# Editing a nanobody against a bacterial YCII-related domain-containing protein

The target, a bacterial YCII-related domain-containing protein: MYVAVLYETVEDFLQRRAPLRAEHLALVEQWHQEGRLVWAGAFEPADGALLIFRVNAVSEVEDFIRNDPYVRHGLIPAYRVRKWNVVVGGAEAGP

The starting nanobody, numbered sequentially along its chain: QVQLQESGGGLEQPGGSLRLSCATSGVTGRIIEIGWYRQAPGKQRELVATFSPHKPPDYADFVEGRFTISRDNAKNTVYLQMNGLRPEDTAVYYCHAAVLNEATGLFRFYWGQGTQVTVSS

Backbone model:
Amino acid sequence: MYVAVLYETVEDFLQRRAPLRAEHLALVEQWHQEGRLVWAGAFEPADGALLIFRVNAVSEVEDFIRNDPYVRHGLIPAYRVRKWNVVVGGAEAGP
Amino acid sequence: QVQLQESGGGLEQPGGSLRLSCATSGVTGRIIEIGWYRQAPGKQRELVATFSPHKPPDYADFVEGRFTISRDNAKNTVYLQMNGLRPEDTAVYYCHAAVLNEATGLFRFYWGQGTQVTVSS
């Protein structure tokens, strides 16, 4: 199943994430190599970010969020989690 | 406003004990997870222990059975009982909560200001 996570980011996110970015990208790369994270990126302007997961259960996404250094260090004050029905694109696009 | 207030930190000797408290107030949503993180100087913030509803508490491996998380719902307080303290447990301990606003679907994280735990070498 596909799951969208929308992060809200702090006002000076791009500056404050700099010392945490290597650890964050290592987590992102790990999940991407495992086929669980499809896309991740900050918006422009960077007042939020979108992460698209391909997982077997929504609870897997919570594990990512819990281990994200951006979350641990207070750069992500809030987030949403939405199941996402892909119609076009993705390996499992359909109804 | 959700407020998390830690207390109970201090100076202790190796093998000693401390009890940390986190009083919660202003919660209008559903607490999805609540517990403790710590950050030692020059290290990343790391999980110590958490509750989630309907699950056993989750503990980091370094706890090795020495710490126990508990909750007093009547007092809206979460505790961390820390036994067998070691110098490497020296850190600022933060209360942390994730709260779901069911009307909006928004999950929001809250952090306390932290309480210092120091274990002499």
């Amino acid at each position: 199943m596909y799951v969208a996570v929308l992060y809200e980011t702090v006002e000076d996110f791009l500056q404050r994430r700099a010392p945490l970015r290597a650890e964050h990208l290592a987590l992102v790369e790990q999940w991407h190599q495992e086929g669980r994270l499809v896309w991740a990126g900050a918006f422009e302007p960077a007042d939020g970010a979108l992460l698209i997961f391909r997982v077997n259960a929504v609870s897997e996404v919570e594990d990512f969020i819990r281990n994200d250094p951006y979350v641990r260090h207070g750069l992500i004050p809030a987030y949403r989690v939405r199941k996402w029905n892909v119609v076009v694109g993705g390996a499992e696009a359909g109804p | 406003q959700v407020q998390l207030q830690e207390s109970g930190g201090g100076l202790e000797q190796p093998g000693g004990s401390l009890r940390l408290s986190c009083a919660t107030s202003g919660v209008t949503g559903r607490i999805i997870e609540i517990g403790w993180y710590r950050q030692a100087p020059g290290k990343q913030r790391e999980l110590v222990a958490t509750f989630s509803p309907h699950k056993p508490p989750d503990y980091a491996d370094f706890v090795e059975g020495r710490f126990t998380i508990s909750r007093d719902n009547a007092k809206n307080t979460v505790y961390l009982q820390m036994n067998g303290l070691r110098p490497e447990d020296t850190a600022v301990y933060y209360c942390h909560a994730a709260v779901l606003n069911e009307a909006t679907g928004l999950f929001r994280f809250y952090w306390g200001q932290g309480t210092q735990v120091t274990v002499s070498s």

Every structure and outcome here, and so everything said about binding, was computed rather than measured.

## Variant 1

We begin in the binder's CDR3 with G105->F/L106->Y/F109->S, which was far inferior to the starting design by the score. No reliable complex was predicted. Originally, binder F109 had rested against target V71, I76, P77 and Y79, with a backbone hydrogen bond to P77. A small, polar serine would cover that hydrophobic patch poorly, though the two new aromatic rings could also have been responsible.

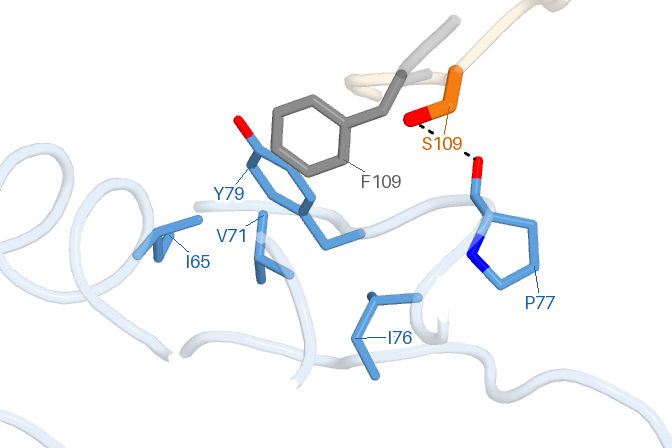
F109->S beside target V71, I76, P77 and Y79, with the old side chain gray, the new one orange and target residues blue. In every panel, a dashed line is a polar contact in that particular model; the text goes by what most predictions agree on, which may be fewer bonds.

## Variant 2

E33->D/L106->I/R108->K/F109->N also scored far below the start. The model could not place this binder with confidence, so consider the old contacts. Binder E33, in CDR1, had formed a salt bridge with target R66, and aspartate has a shorter reach. Binder L106 and R108 had both touched target A78, and position 109 again turned polar. These apparently mild edits could not be separated from that larger one.

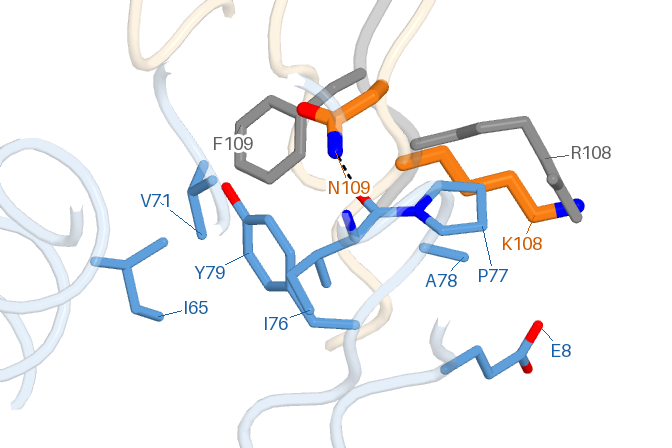
F109->N and R108->K near target V71, I76, P77, A78 and Y79.

## Variant 3

D58->I/L106->R/F107->H was superior by the score and became the incumbent, our best design so far. Binder R106 kept leucine's contacts with target A78 and R80 and added a salt bridge to target E8. Arginine suits such a spot, with a hydrocarbon stem for packing and a charged tip beyond it.

Binder H107 preserved the packing and backbone hydrogen bond with target Y79, while I58 gave CDR2 a new contact with target R66. Framework residues Q44 and R45 picked up target L20 and H73, respectively, and binder R108 loosened from target A78. All three edits were carried forward and shared the credit.

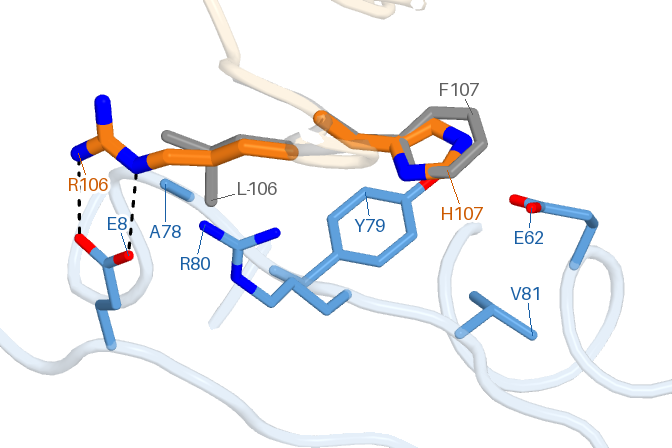
F107->H and L106->R with target E8, A78, Y79 and R80.

## Variant 4

With G105->R/R106->G/R108->L, the score fell far below the incumbent's. No convincing arrangement of the chains emerged. Glycine at 106 removed the side chain that had reached target E8, A78 and R80, and the new arginine at 105 would have brought positive charge near target R80. Either might have mattered, as might the edit at binder R108, which had only grazed the target.

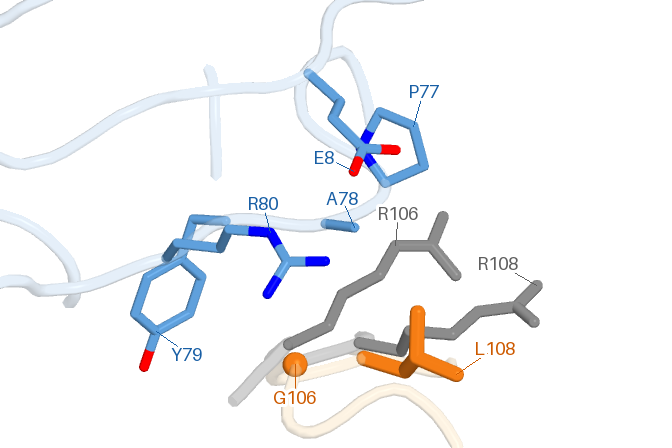
R106->G and R108->L, laid onto the earlier design's pose, near target E8, P77, A78 and R80.

## Variant 5

A single edit, F109->P, proved far inferior by the score. The binding geometry became uncertain. Binder F109 had covered target V71, I76 and Y79 and hydrogen-bonded to the backbone of P77. Proline offers less surface, restricts the backbone and has no amide hydrogen to donate. In this background, the interface apparently could not spare what phenylalanine supplied.

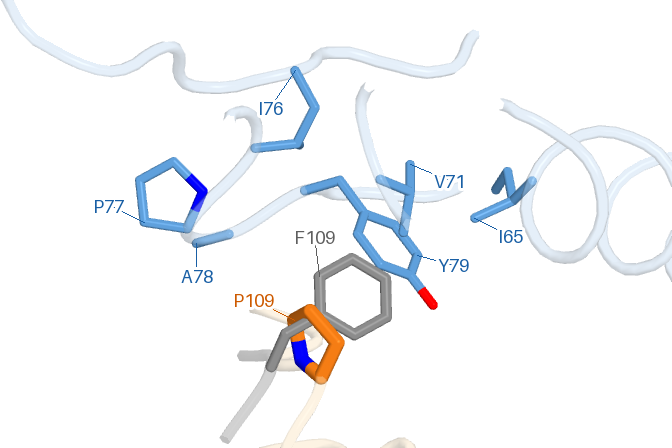
F109->P beside target V71, I76, P77 and Y79.

## Variant 6

Moving to CDR1 and CDR2, I34->E/K55->R was inferior to the incumbent by the score. Binder K55 had brushed target S59, whereas R55 sat near the like charge of target R66 without gaining a salt bridge. Binder R106 also came close to target R80. Position 34 made no lasting target contact either way, but a charge replacing a hydrophobic residue might have unsettled the nanobody itself.

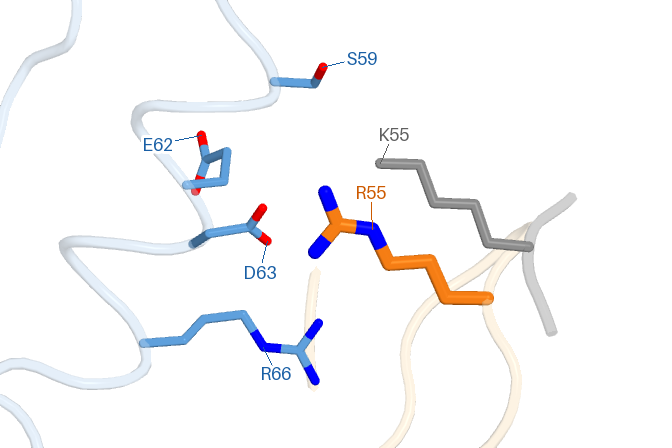
K55->R among target S59, E62, D63 and R66.

## Variant 7

The score also judged P53->R/G105->S/H107->Y inferior. Yet binder R53 gained a salt bridge to target E62, Y107 kept its hold on target Y79 and added V81, and S105 skimmed the target strand. Against that, binder Q44 lost target L20, and binder R106 approached the positive charge of target R80. Losing proline may also have relaxed CDR2. Notice that a new salt bridge did not guarantee a better design.

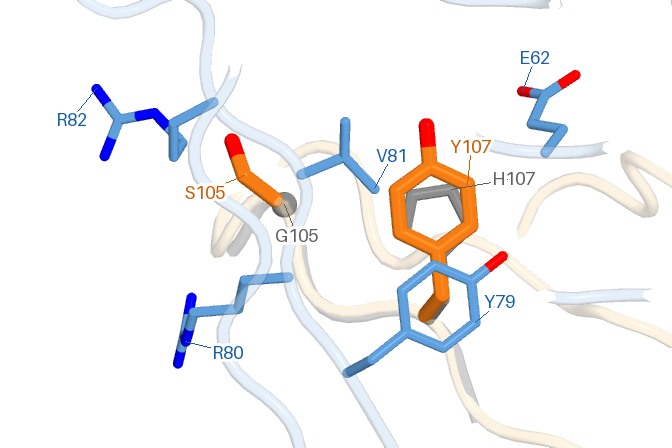
H107->Y and G105->S along target Y79, R80, V81 and R82.

## Variant 8

E33->D/G105->L/H107->F/F109->M came out far inferior by the score. There was no trustworthy complex to inspect. Phenylalanine at 107 had been accommodated in the starting design, making it a less likely culprit. The other edits shortened the acid facing target R66, added bulk at 105 and removed the ring lying on target V71, I76 and Y79. Any of those could have contributed.

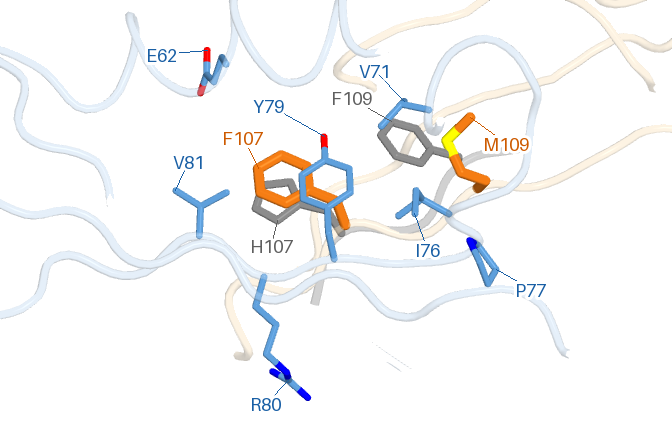
H107->F and F109->M near target V71, I76, P77, Y79 and V81.

## Variant 9

S52->V/K55->R/A98->V/F109->P was superior by the score, and all four edits entered the incumbent. Binder R55 now formed a salt bridge with target D63, though it remained near target R66. Binder V52 and V98 made light contacts with target R66 and Y79, respectively. Binder H107 gained target V81, while I58 eased away from target R66.

And the proline that had fared so badly alone? Binder P109 lost the backbone hydrogen bond and only skimmed target I76 through Y79. Presumably the accompanying edits compensated, so an edit's effect depended on its company.

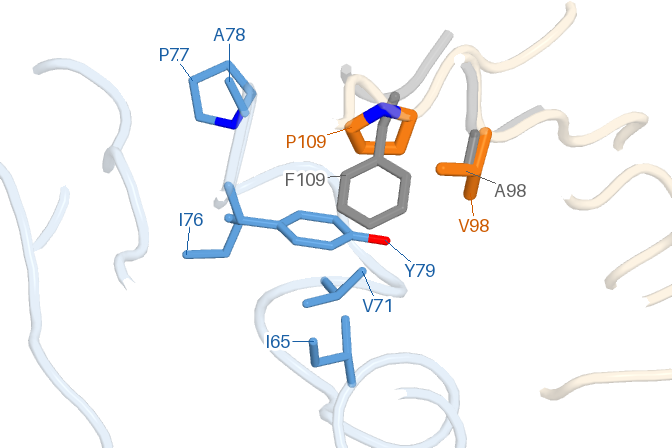
F109->P and A98->V near target V71, I76, P77, A78 and Y79.

## Variant 10

Against this new incumbent, I58->Y/G105->T/R106->N scored as far inferior. The prediction gave no dependable placement. Asparagine is neutral and short, so it could not reproduce binder R106's salt bridge to target E8. That was a plausible cost, but the variant also put a bulky ring near target R66 and a branched side chain at 105, leaving the cause unresolved.

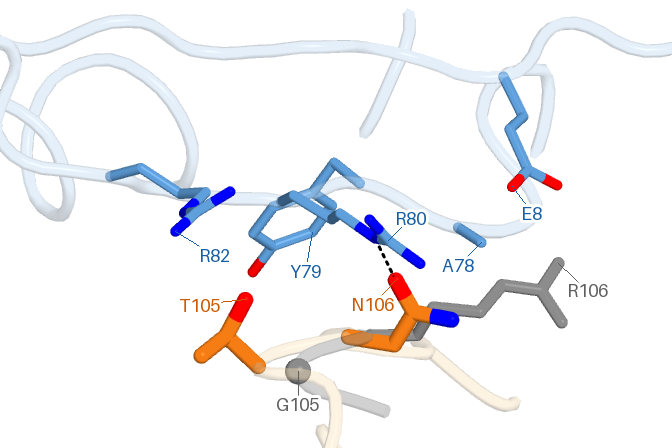
R106->N and G105->T near target E8, A78, Y79 and R80.

## Variant 11

V99->I/G105->S left the score about level, and the incumbent stayed. Binder position 99, in CDR3, made no persistent target contact with either side chain. Binder G105 had grazed target Y79 and R80, and serine extended that light touch to V81 and R82, apparently too faintly to matter.

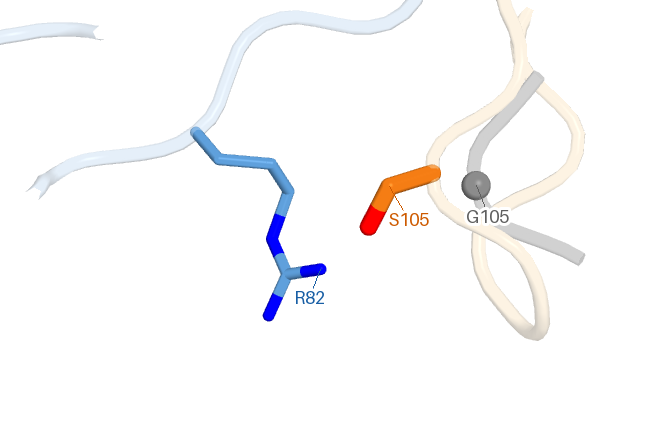
G105->S beside target R82.

## Variant 12

On its own, G105->S was again essentially tied with the incumbent and was not kept. The same glancing contacts with target Y79 through R82 appeared. This isolated the edit: a small polar side chain was tolerated here, with no evident benefit.

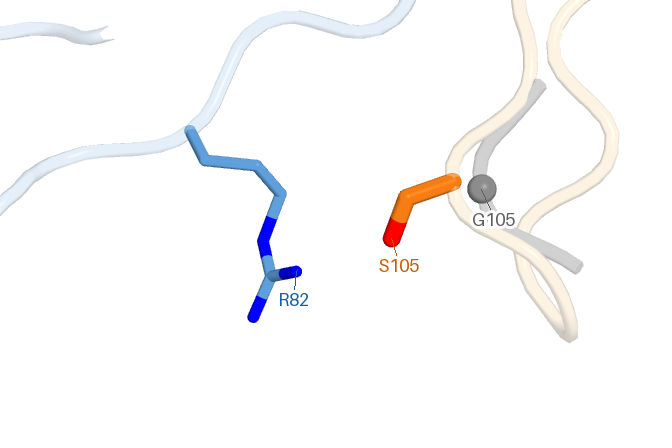
A close view of G105->S and target R82.

## Variant 13

By the score, T50->Y/I58->L/T104->Y/R106->S was far inferior. This time there was a modelled interface to examine. Binder S106 lost the salt bridge to target E8 and the packing against A78, while Y104 retained the backbone hydrogen bond to target R80.

Binder Y50, L58 and L47 all settled against target R66. However, binder E33 came near the like charge of target E62, and binder R45 lost its packing and hydrogen bond with target H73. Extra packing around R66 seemingly could not repay those losses.

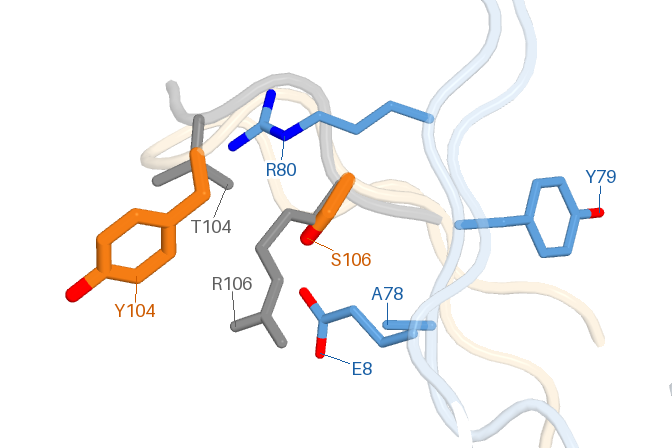
R106->S and T104->Y with target E8, A78, Y79 and R80.

## Variant 14

R30->I/G105->S made no appreciable difference to the score, so neither edit was kept. Binder position 30, in CDR1, stayed clear of steady target contact whether charged or hydrophobic. Binder S105 again brushed target Y79 through R82, just as it had alone.

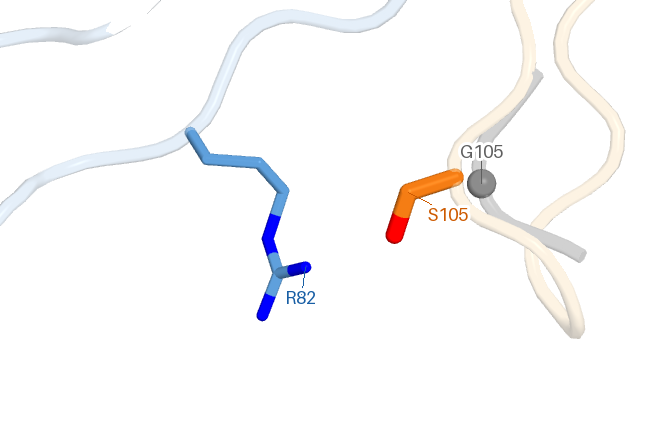
G105->S shown with target R82.

## Variant 15

E33->I/I58->L/R106->S/R108->L ranked far inferior by the score. The model found no binding mode it could trust. Two salt bridges had been removed at once, binder E33 to target R66 and binder R106 to target E8, and the arginine at 108 that had lain against target A78 was replaced. The result fitted a need for those charge pairs without isolating either.

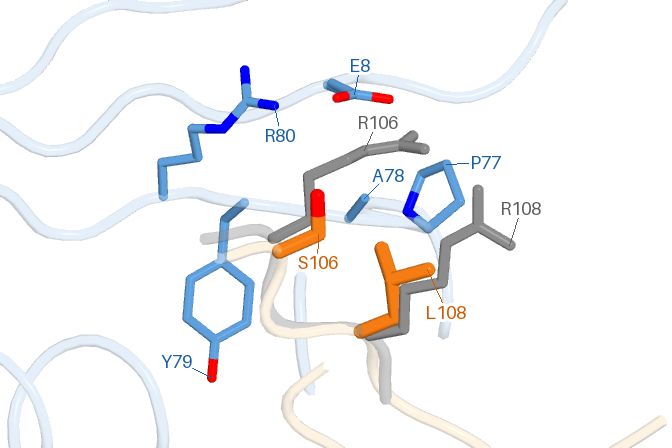
R106->S and R108->L, laid onto the earlier design's pose, near target E8, P77, A78 and R80.

## Variant 16

The score rated I32->T/G105->S superior, and both edits joined the incumbent. Binder S105 made its familiar light contacts, and position 32, in CDR1, had no steady target contact before or after. Since serine alone had been neutral, the gain pointed to T32 or to the pairing. The contacts did not explain it.

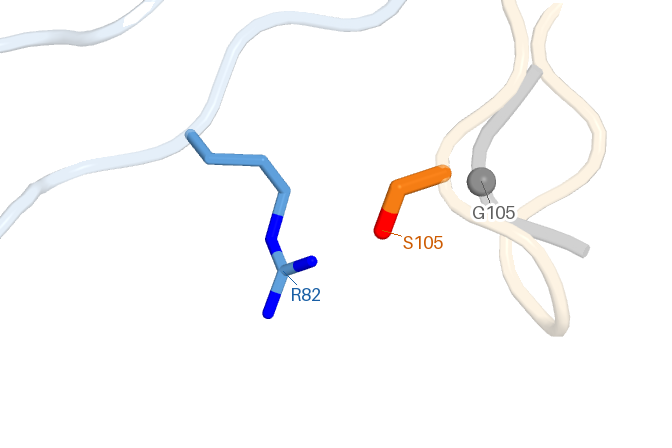
G105->S next to target R82.

## Variant 17

V52->Q/V98->F/H107->M was far inferior to the updated incumbent by the score. The chains could not be confidently positioned. Binder V52 and V98 had only lightly touched target R66 and Y79, but may have lacked room to grow. Methionine also replaced the ring of binder H107, which had lain against target Y79 and V81. Crowding and the lost ring were both possible explanations.

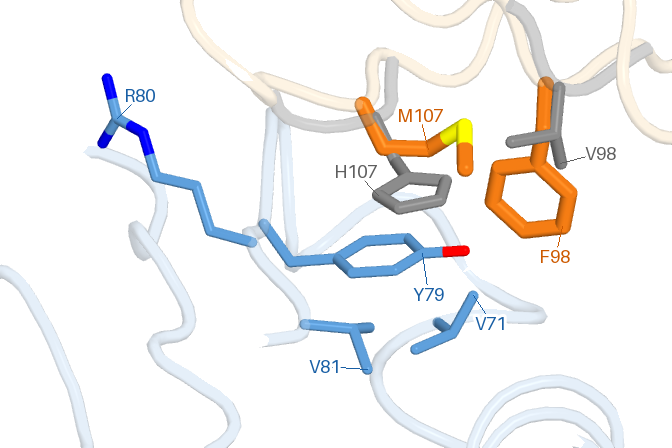
H107->M and V98->F near target V71, Y79, R80 and V81.

## Variant 18

P109->L was superior by the score and was carried forward. Where proline had only skimmed the surface, binder L109 nestled against target P77, A78 and Y79 and restored the backbone hydrogen bond to P77. Binder I58 also regained its packing against target R66. This single edit earned the credit, probably because leucine supplied both a backbone amide hydrogen and a larger hydrophobic side chain.

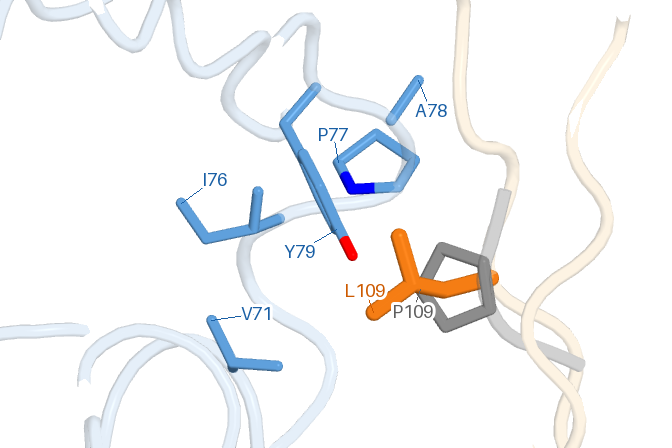
P109->L beside target I76, P77, A78 and Y79.

## What this target wants from a binder

Variant 18 was the best design overall, far superior to the start by the score and with a confidently predicted interface.

Its sequence: QVQLQESGGGLEQPGGSLRLSCATSGVTGRITEIGWYRQAPGKQRELVATFVPHRPPIYADFVEGRFTISRDNAKNTVYLQMNGLRPEDTAVYYCHAVVLNEATSRHRLYWGQGTQVTVSS

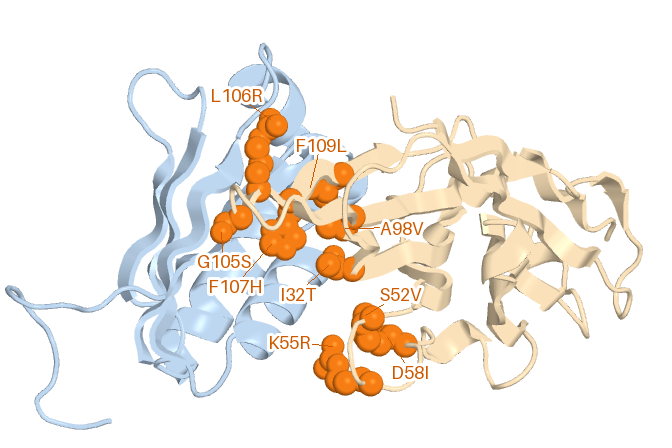
The whole final complex, with the target pale blue, the binder pale orange and side chains that differ from the start as orange spheres.

The predictions favored a CDR3 that followed the target from P77 to R80, with backbone hydrogen bonds from binder positions 109, 107 and 104. They favored a sizeable hydrophobic residue at 109, such as leucine, and a ring at 107 and a compact valine at 98 against target Y79. At 106 they favored arginine, which could pack against target A78 and reach E8. Position 105 accommodated glycine or serine.

On the target's helices, the favored designs paired binder E33 with target R66 and binder R55 with target D63, with binder I58 packing against R66. The framework contributed too: binder Y37 and W111 met target R72, Q44 met target L20 and H73, and R45 hydrogen-bonded to target R72 and H73. Threonine at 32 accompanied a gain without a clear structural reason.

The predictions argued against small polar residues at 109, anything larger than serine at 105, replacing E33, and trading R106 for a short side chain, although those warnings all came from combined edits. Proline at 109 was tolerated only with accompanying changes, and even then the predictions preferred leucine.